# Shaping a nanobody against ribosomal protein eL14

The surface this nanobody covers on eL14, a protein of the large ribosomal subunit, is a helical stretch with neighboring loops. The helices offer acidic side chains and a small hydrophobic patch, while one loop presents an arginine. All structures and outcomes described here come from computational prediction, and none has been measured in an experiment.

Target sequence: MVFRRFVEVGRVAYISFGPHAGKLVAIVDVIDQNRALVDGPCTRVRRQAMPFKCMQLTDFILKFPHSARQKYVRKAWEKADINTKWAATRWAKKIDARERKAKMTDFDRFKVMKAKKMVSFQMYVCI

Starting nanobody: QVQLVETGGGLVQPGGSLRLSCAASGFTFDDYIMGWARQVPGKGLEWVSYIYTSGKANYQDSVKGRFTISRDNAKSTVYLQMNSLKPEDTAVYYCATNFYYGPSGYTADSWGQGTQVTVSS

Backbone model:
Amino acid sequence: MVFRRFVEVGRVAYISFGPHAGKLVAIVDVIDQNRALVDGPCTRVRRQAMPFKCMQLTDFILKFPHSARQKYVRKAWEKADINTKWAATRWAKKIDARERKAKMTDFDRFKVMKAKKMVSFQMYVCI
Amino acid sequence: QVQLVETGGGLVQPGGSLRLSCAASGFTFDDYIMGWARQVPGKGLEWVSYIYTSGKANYQDSVKGRFTISRDNAKSTVYLQMNSLKPEDTAVYYCATNFYYGPSGYTADSWGQGTQVTVSS
């Protein structure tokens, strides 16, 4: 039987929890049974130790040596075009749709609390 | 402190061309994905194009083949060459740095002030 996804050097993972929730990272090394060293140079995640339970594995695998410098991780990520490929997945589209619904709800709450007396984003450009 | 300054907007007839420039400062330009987004009147922000540090470019389907993004790392500047402009391209165009896909779609760390592009007959 073939397992679909393994923790391995180069595996791209989705962060489920924490300050970087919703971002993608690459696994650059396995620290121990519970943690990996991750790096997301193209997604605003600095290299750090992260528990496996905070992440979900994707089907994307990058090719670089273990503990590769951030420069090499970035080059591999860009060569594989992970940002665009992830955005096209059904998984990412479901997340995006869910977030758009949440934003509409938050906007409605804002209108109730403060009244929409606002400067539209476009007003900066009329000078 | 990150600064992004867009220039090159203006009024143009349909089928015309414009070249937008975005001068960047306050960060290591060479290490960041740069991009353009636009605010169409009556709609939210939508991404237009982004360029990897390698120079590899990506485009929204509606502008593919008409727009070309490029970067000059020596000048810390990103460009958007817009050809065959259509009235639906009318928008405020924003330069953005550290462009990435997040939980709410494409986003960026910092945005410029924007430059108006108007395409009208």

Numbering is sequential along each chain, not by an antibody scheme. Each candidate is made from, and compared with, the best design so far, called the parent sequence.

## CDR3 and CDR2 against the helices

The first candidate, Y101M in CDR3, is a far poorer predicted binder. In the parent sequence, Y101 rests against target W86, A87 and A92, whereas the methionine version cannot be placed reliably on the target. Methionine is hydrophobic too, so this patch probably needs something more, such as a broad, rigid ring.

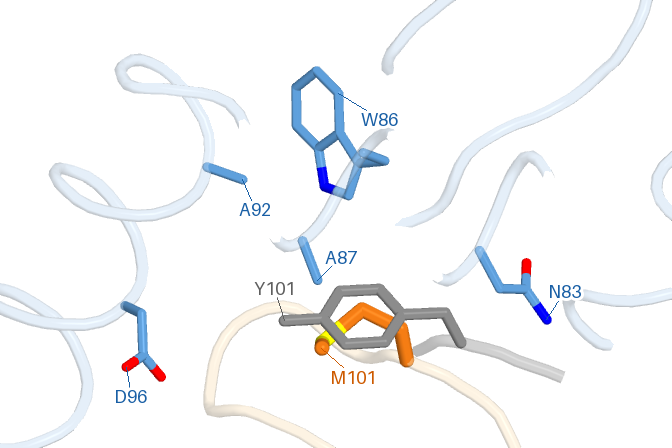
Y101M near target W86, A87, A92 and D96, with the old side chain in gray, the new one in orange and target residues in blue. Only one of the repeated predictions is pictured each time, with dashes for its possible hydrogen bonds; the description keeps to bonds found in a majority of the models.

With N58M in CDR2, the modelled interface deteriorates sharply. Binder N58 hydrogen-bonds to target T84, and the candidate has no dependable binding mode. A likely reason is that methionine adds length while giving up the amide that makes this bond.

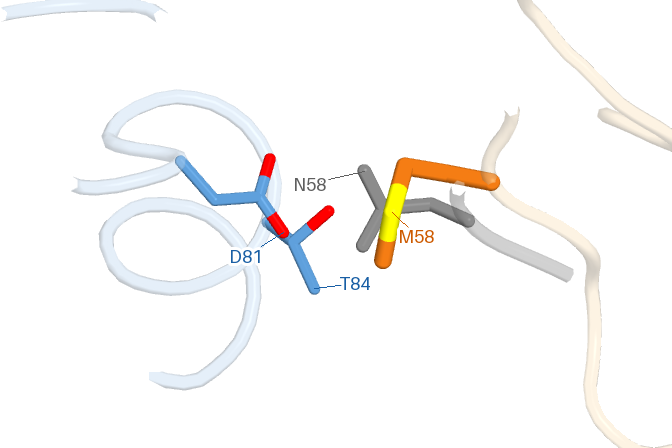
N58M beside target D81 and T84.

Y52F, also in CDR2, is computed to be strongly unfavorable. The tyrosine lies against target E78 and D81 and hydrogen-bonds to D81. Phenylalanine lacks only the hydroxyl, yet the binder's placement becomes uncertain, which suggests that this group is an important link to the acidic surface.

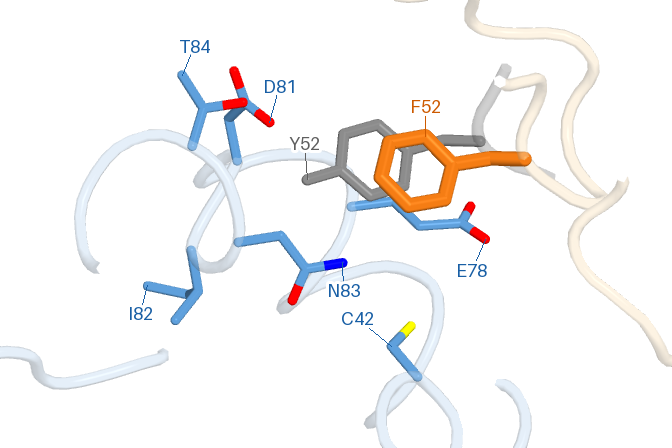
Y52F among target C42, E78, D81, N83 and T84.

## CDR1 and CDR2 at target R74, E78 and D81

D31N in CDR1 leaves the modelled interface about as good as before, and the parent sequence stays. The salt bridge from D31 to target R74 gives way to glancing contacts with R44 and R74, while binder Y52 gains a hydrogen bond to the backbone of target N83. Either the salt bridge contributes little, or the new bond offsets its loss.

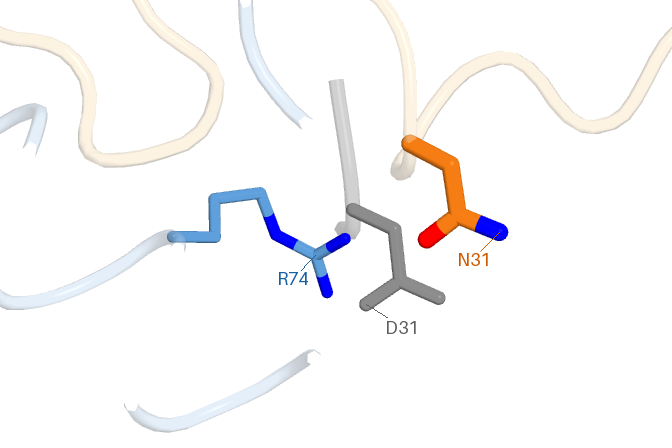
D31N next to target R74.

The CDR2 pair T53G/K56N gives a much poorer predicted binder. In the parent sequence, T53 touches target E78 and hydrogen-bonds to it through both backbone and side chain, and K56 leans on target D81. With both replaced, no convincing complex emerges. Glycine removes a hydroxyl and loosens the loop, and asparagine removes a positive charge near acidic residues, but the two effects cannot be separated.

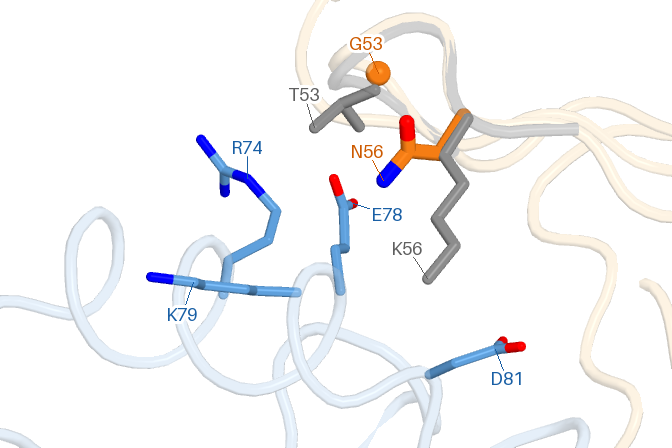
T53G/K56N laid onto the parent's pose, with target R74, E78, K79 and D81.

## Between the target's loops and helices

Y100I in CDR3 is computed to be unfavorable. Y100 sits against T43 and R44 in a target loop, and with isoleucine the docking is no longer well defined. A short, branched side chain plausibly cannot cover this loop as a flat ring does.

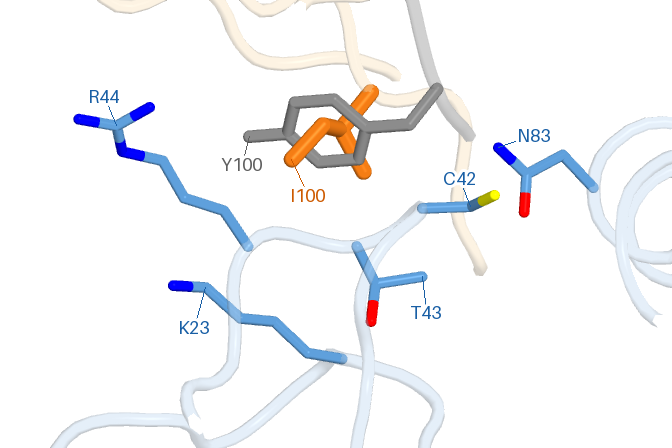
Y100I with target K23, C42, T43, R44 and N83.

Combining CDR2 and CDR3 replacements in S54R/Y101Q makes the modelled interface deteriorate severely. S54 normally hydrogen-bonds to target E78 through backbone and side chain, and Y101 covers the W86, A87 and A92 patch. The candidate finds no settled position. Arginine may be too large for the serine's niche despite its complementary charge, and glutamine may be too polar for the patch; either could account for the result.

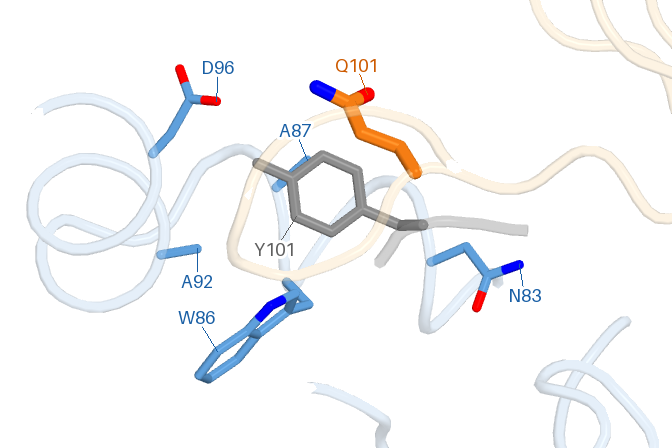
The Y101Q replacement near target N83, W86, A87, A92 and D96.

Y100E is a far poorer predicted binder. One might expect glutamate to pair with target R44, but the ring's contacts with T43 and R44 are not replaced by any reliable arrangement. Together with Y100I, this suggests that aromatic packing matters more here than an opposite charge.

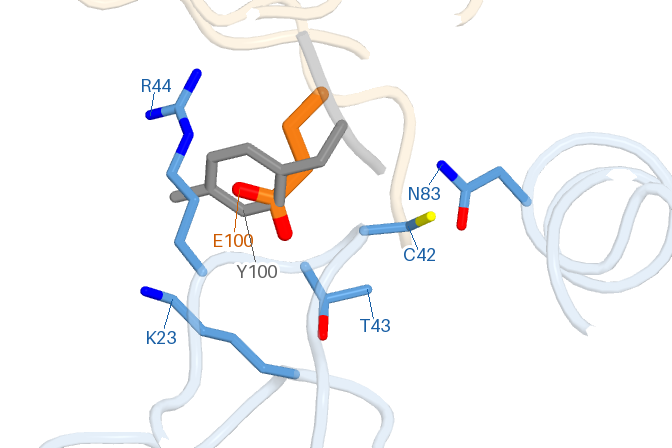
Y100E with target K23, C42, T43, R44 and N83.

## CDR3 from target E99 to R44

With P103R, the modelled interface improves, and this candidate becomes the parent sequence. Proline contacts only target G22, while arginine keeps that contact and extends to I95 and E99. Its long aliphatic stem can lie along a hydrophobic residue, and its charge probably suits the neighborhood of E99, although no salt bridge is seen.

Other binder residues gain contacts too. Y50 now touches target N83, Y52 hydrogen-bonds to the N83 backbone, and Y101 hydrogen-bonds to target D96. Part of the benefit may therefore come from better seating of the whole nanobody.

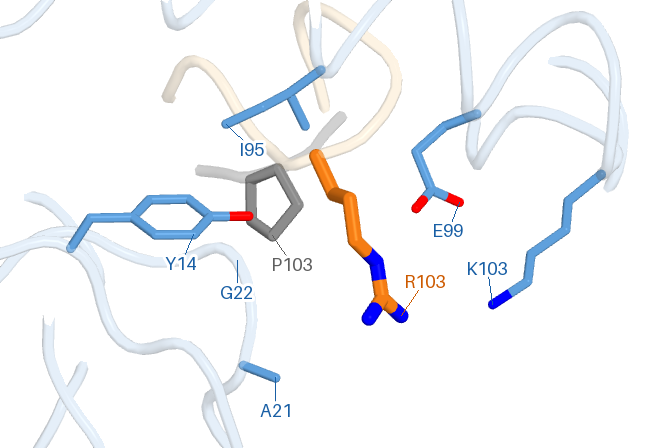
P103R among target Y14, A21, G22, I95, E99 and K103.

N98I/S110G, at the base of CDR3, is computed to be highly unfavorable. Binder N98 lies against target R44, while binder S110 has no lasting contact with the target. The pair leaves the complex poorly defined. A branched side chain could crowd R44, or glycine could loosen the loop's base, and this candidate does not distinguish between them.

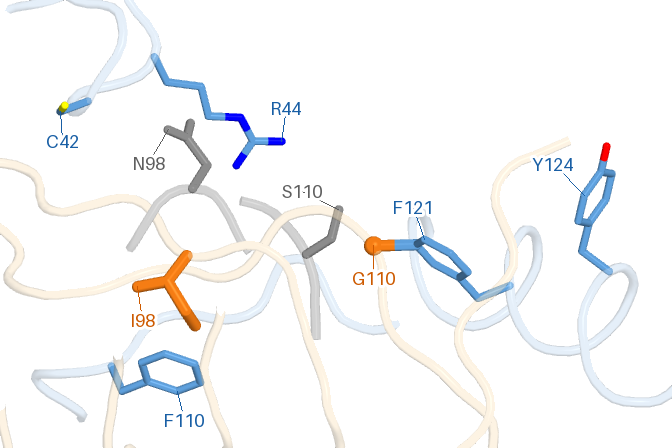
N98I/S110G with target C42, R44, F110, F121 and Y124.

The modelled interface deteriorates greatly with Y106D. Binder Y106 contacts target A87, but in the candidate the nanobody shifts and the aspartate ends up near target E99 and D106, both negatively charged. Binder Y94 picks up a contact with target F107. Meanwhile, D31 loses its salt bridge to target R74, and Y101 loses its contact with A92 and its bond to D96. Lost ring packing and charge repulsion probably both contribute.

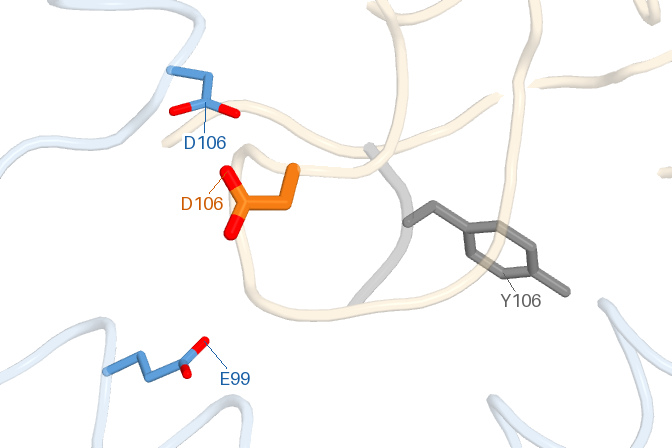
Y106D near target E99 and D106, with the parent binder laid onto the new pose.

## CDR2 at target N83 and T84

Y50F is a better predicted binder and is carried forward alongside P103R. Y50 touches target N83 and hydrogen-bonds to both the backbone and side chain of T84, whereas phenylalanine keeps only the N83 contact. The contacts alone do not explain the gain. One possibility is that the hydroxyl's bonds do not repay the cost of removing it from water. The same replacement has the opposite effect at position 52, so each tyrosine has to be judged in its own setting.

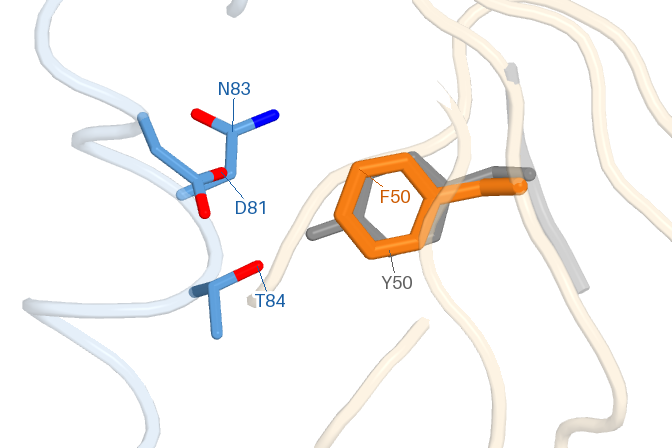
Y50F beside target D81, N83 and T84.

## The R44 loop and the binder's aromatic residues

N98G/D109E in CDR3 is computed to be favorable, and both replacements join the parent sequence. Where N98 rests on target R44, glycine only grazes it. E109 keeps the salt bridge that D109 makes to R44 and also lies against that arginine. Glycine may open room for the longer acidic side chain, but neither replacement is tested alone, so the gain belongs to the pair.

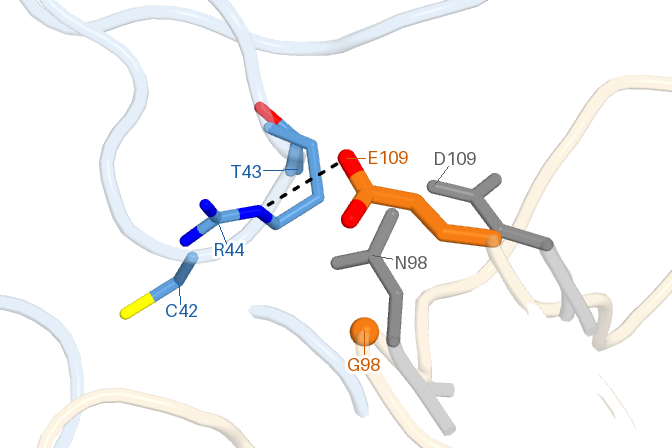
N98G/D109E with target C42, T43 and R44.

Y100W/E109Y yields a much poorer predicted binder. In the current parent sequence, Y100 contacts target K23 and T43 while E109 pairs with R44, and the candidate cannot be docked with any certainty. Tyrosine cannot supply the salt bridge, and tryptophan may be too bulky for its site. How much each matters is unresolved.

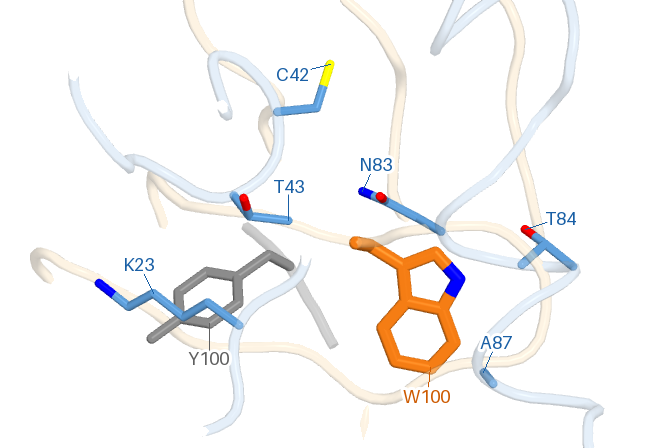
Y100W laid onto the parent's pose, with target K23, C42, T43, N83, T84 and A87.

Y100F is computed to be roughly neutral, so the parent sequence keeps its tyrosine. Phenylalanine preserves the contacts with target K23 and T43 and adds one with R44, while binder S104 gains a hydrogen bond to target K103. These additions bring no clear advantage. Given the isoleucine and glutamate results, the ring appears to be what counts at position 100, and the hydroxyl seems optional.

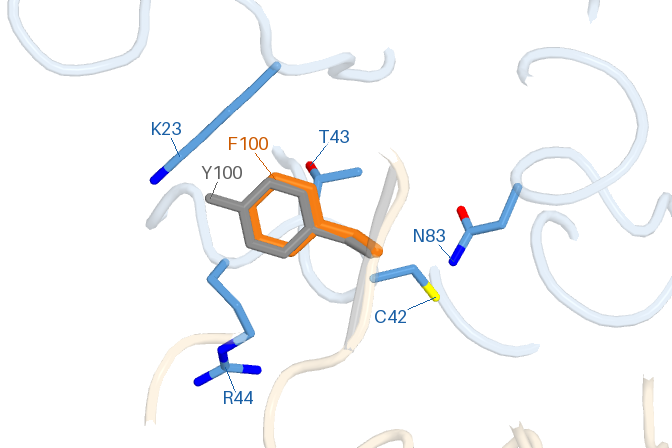
Y100F with target K23, C42, T43, R44 and N83.

Under Y52N/Y106A, the modelled interface deteriorates drastically. Y52 lies across target E78, D81 and N83, hydrogen-bonding to D81 and the N83 backbone, and Y106 rests on target A87. Shrinking both leaves no trustworthy binding geometry. The loss cannot be apportioned, although it agrees with the earlier single replacements at each position.

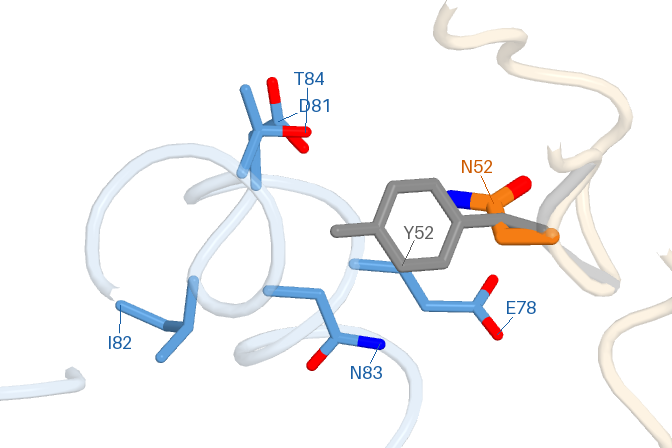
Y52N laid onto the parent's pose, with target E78, D81, I82, N83 and T84.

## The interface as a whole

The best design is Y50F/N98G/P103R/D109E, a far better predicted binder than the starting nanobody, and its interface is modelled with confidence.

Final sequence: QVQLVETGGGLVQPGGSLRLSCAASGFTFDDYIMGWARQVPGKGLEWVSFIYTSGKANYQDSVKGRFTISRDNAKSTVYLQMNSLKPEDTAVYYCATGFYYGRSGYTAESWGQGTQVTVSS

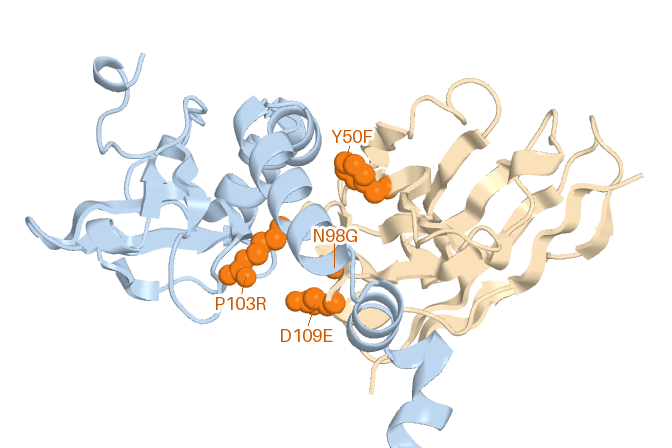
The final complex, with the target in pale blue, the binder in pale orange and the side chains that differ from the start as orange spheres.

In CDR2, the predictions favor polar groups facing target E78, D81 and T84. The clearest evidence is for binder Y52, hydroxyl included, and N58. T53, S54 and K56 also engage this surface, though they are changed only in pairs. Position 50 does better with phenylalanine than with tyrosine against target N83, and CDR1 position 31 accepts either aspartate or asparagine.

In CDR3, the predictions favor aromatic rings: tyrosine or phenylalanine at 100 against target K23 and T43, tyrosine at 101 over W86, A87 and A92, and tyrosine at 106 on A87. They also favor arginine at 103, reaching target I95 and E99, and glycine at 98 combined with glutamate at 109, which pairs with target R44. They argue against trading these rings for non-aromatic side chains, removing the hydrogen-bonding groups at binder positions 52 and 58, or placing a negative charge at binder position 100 or 106.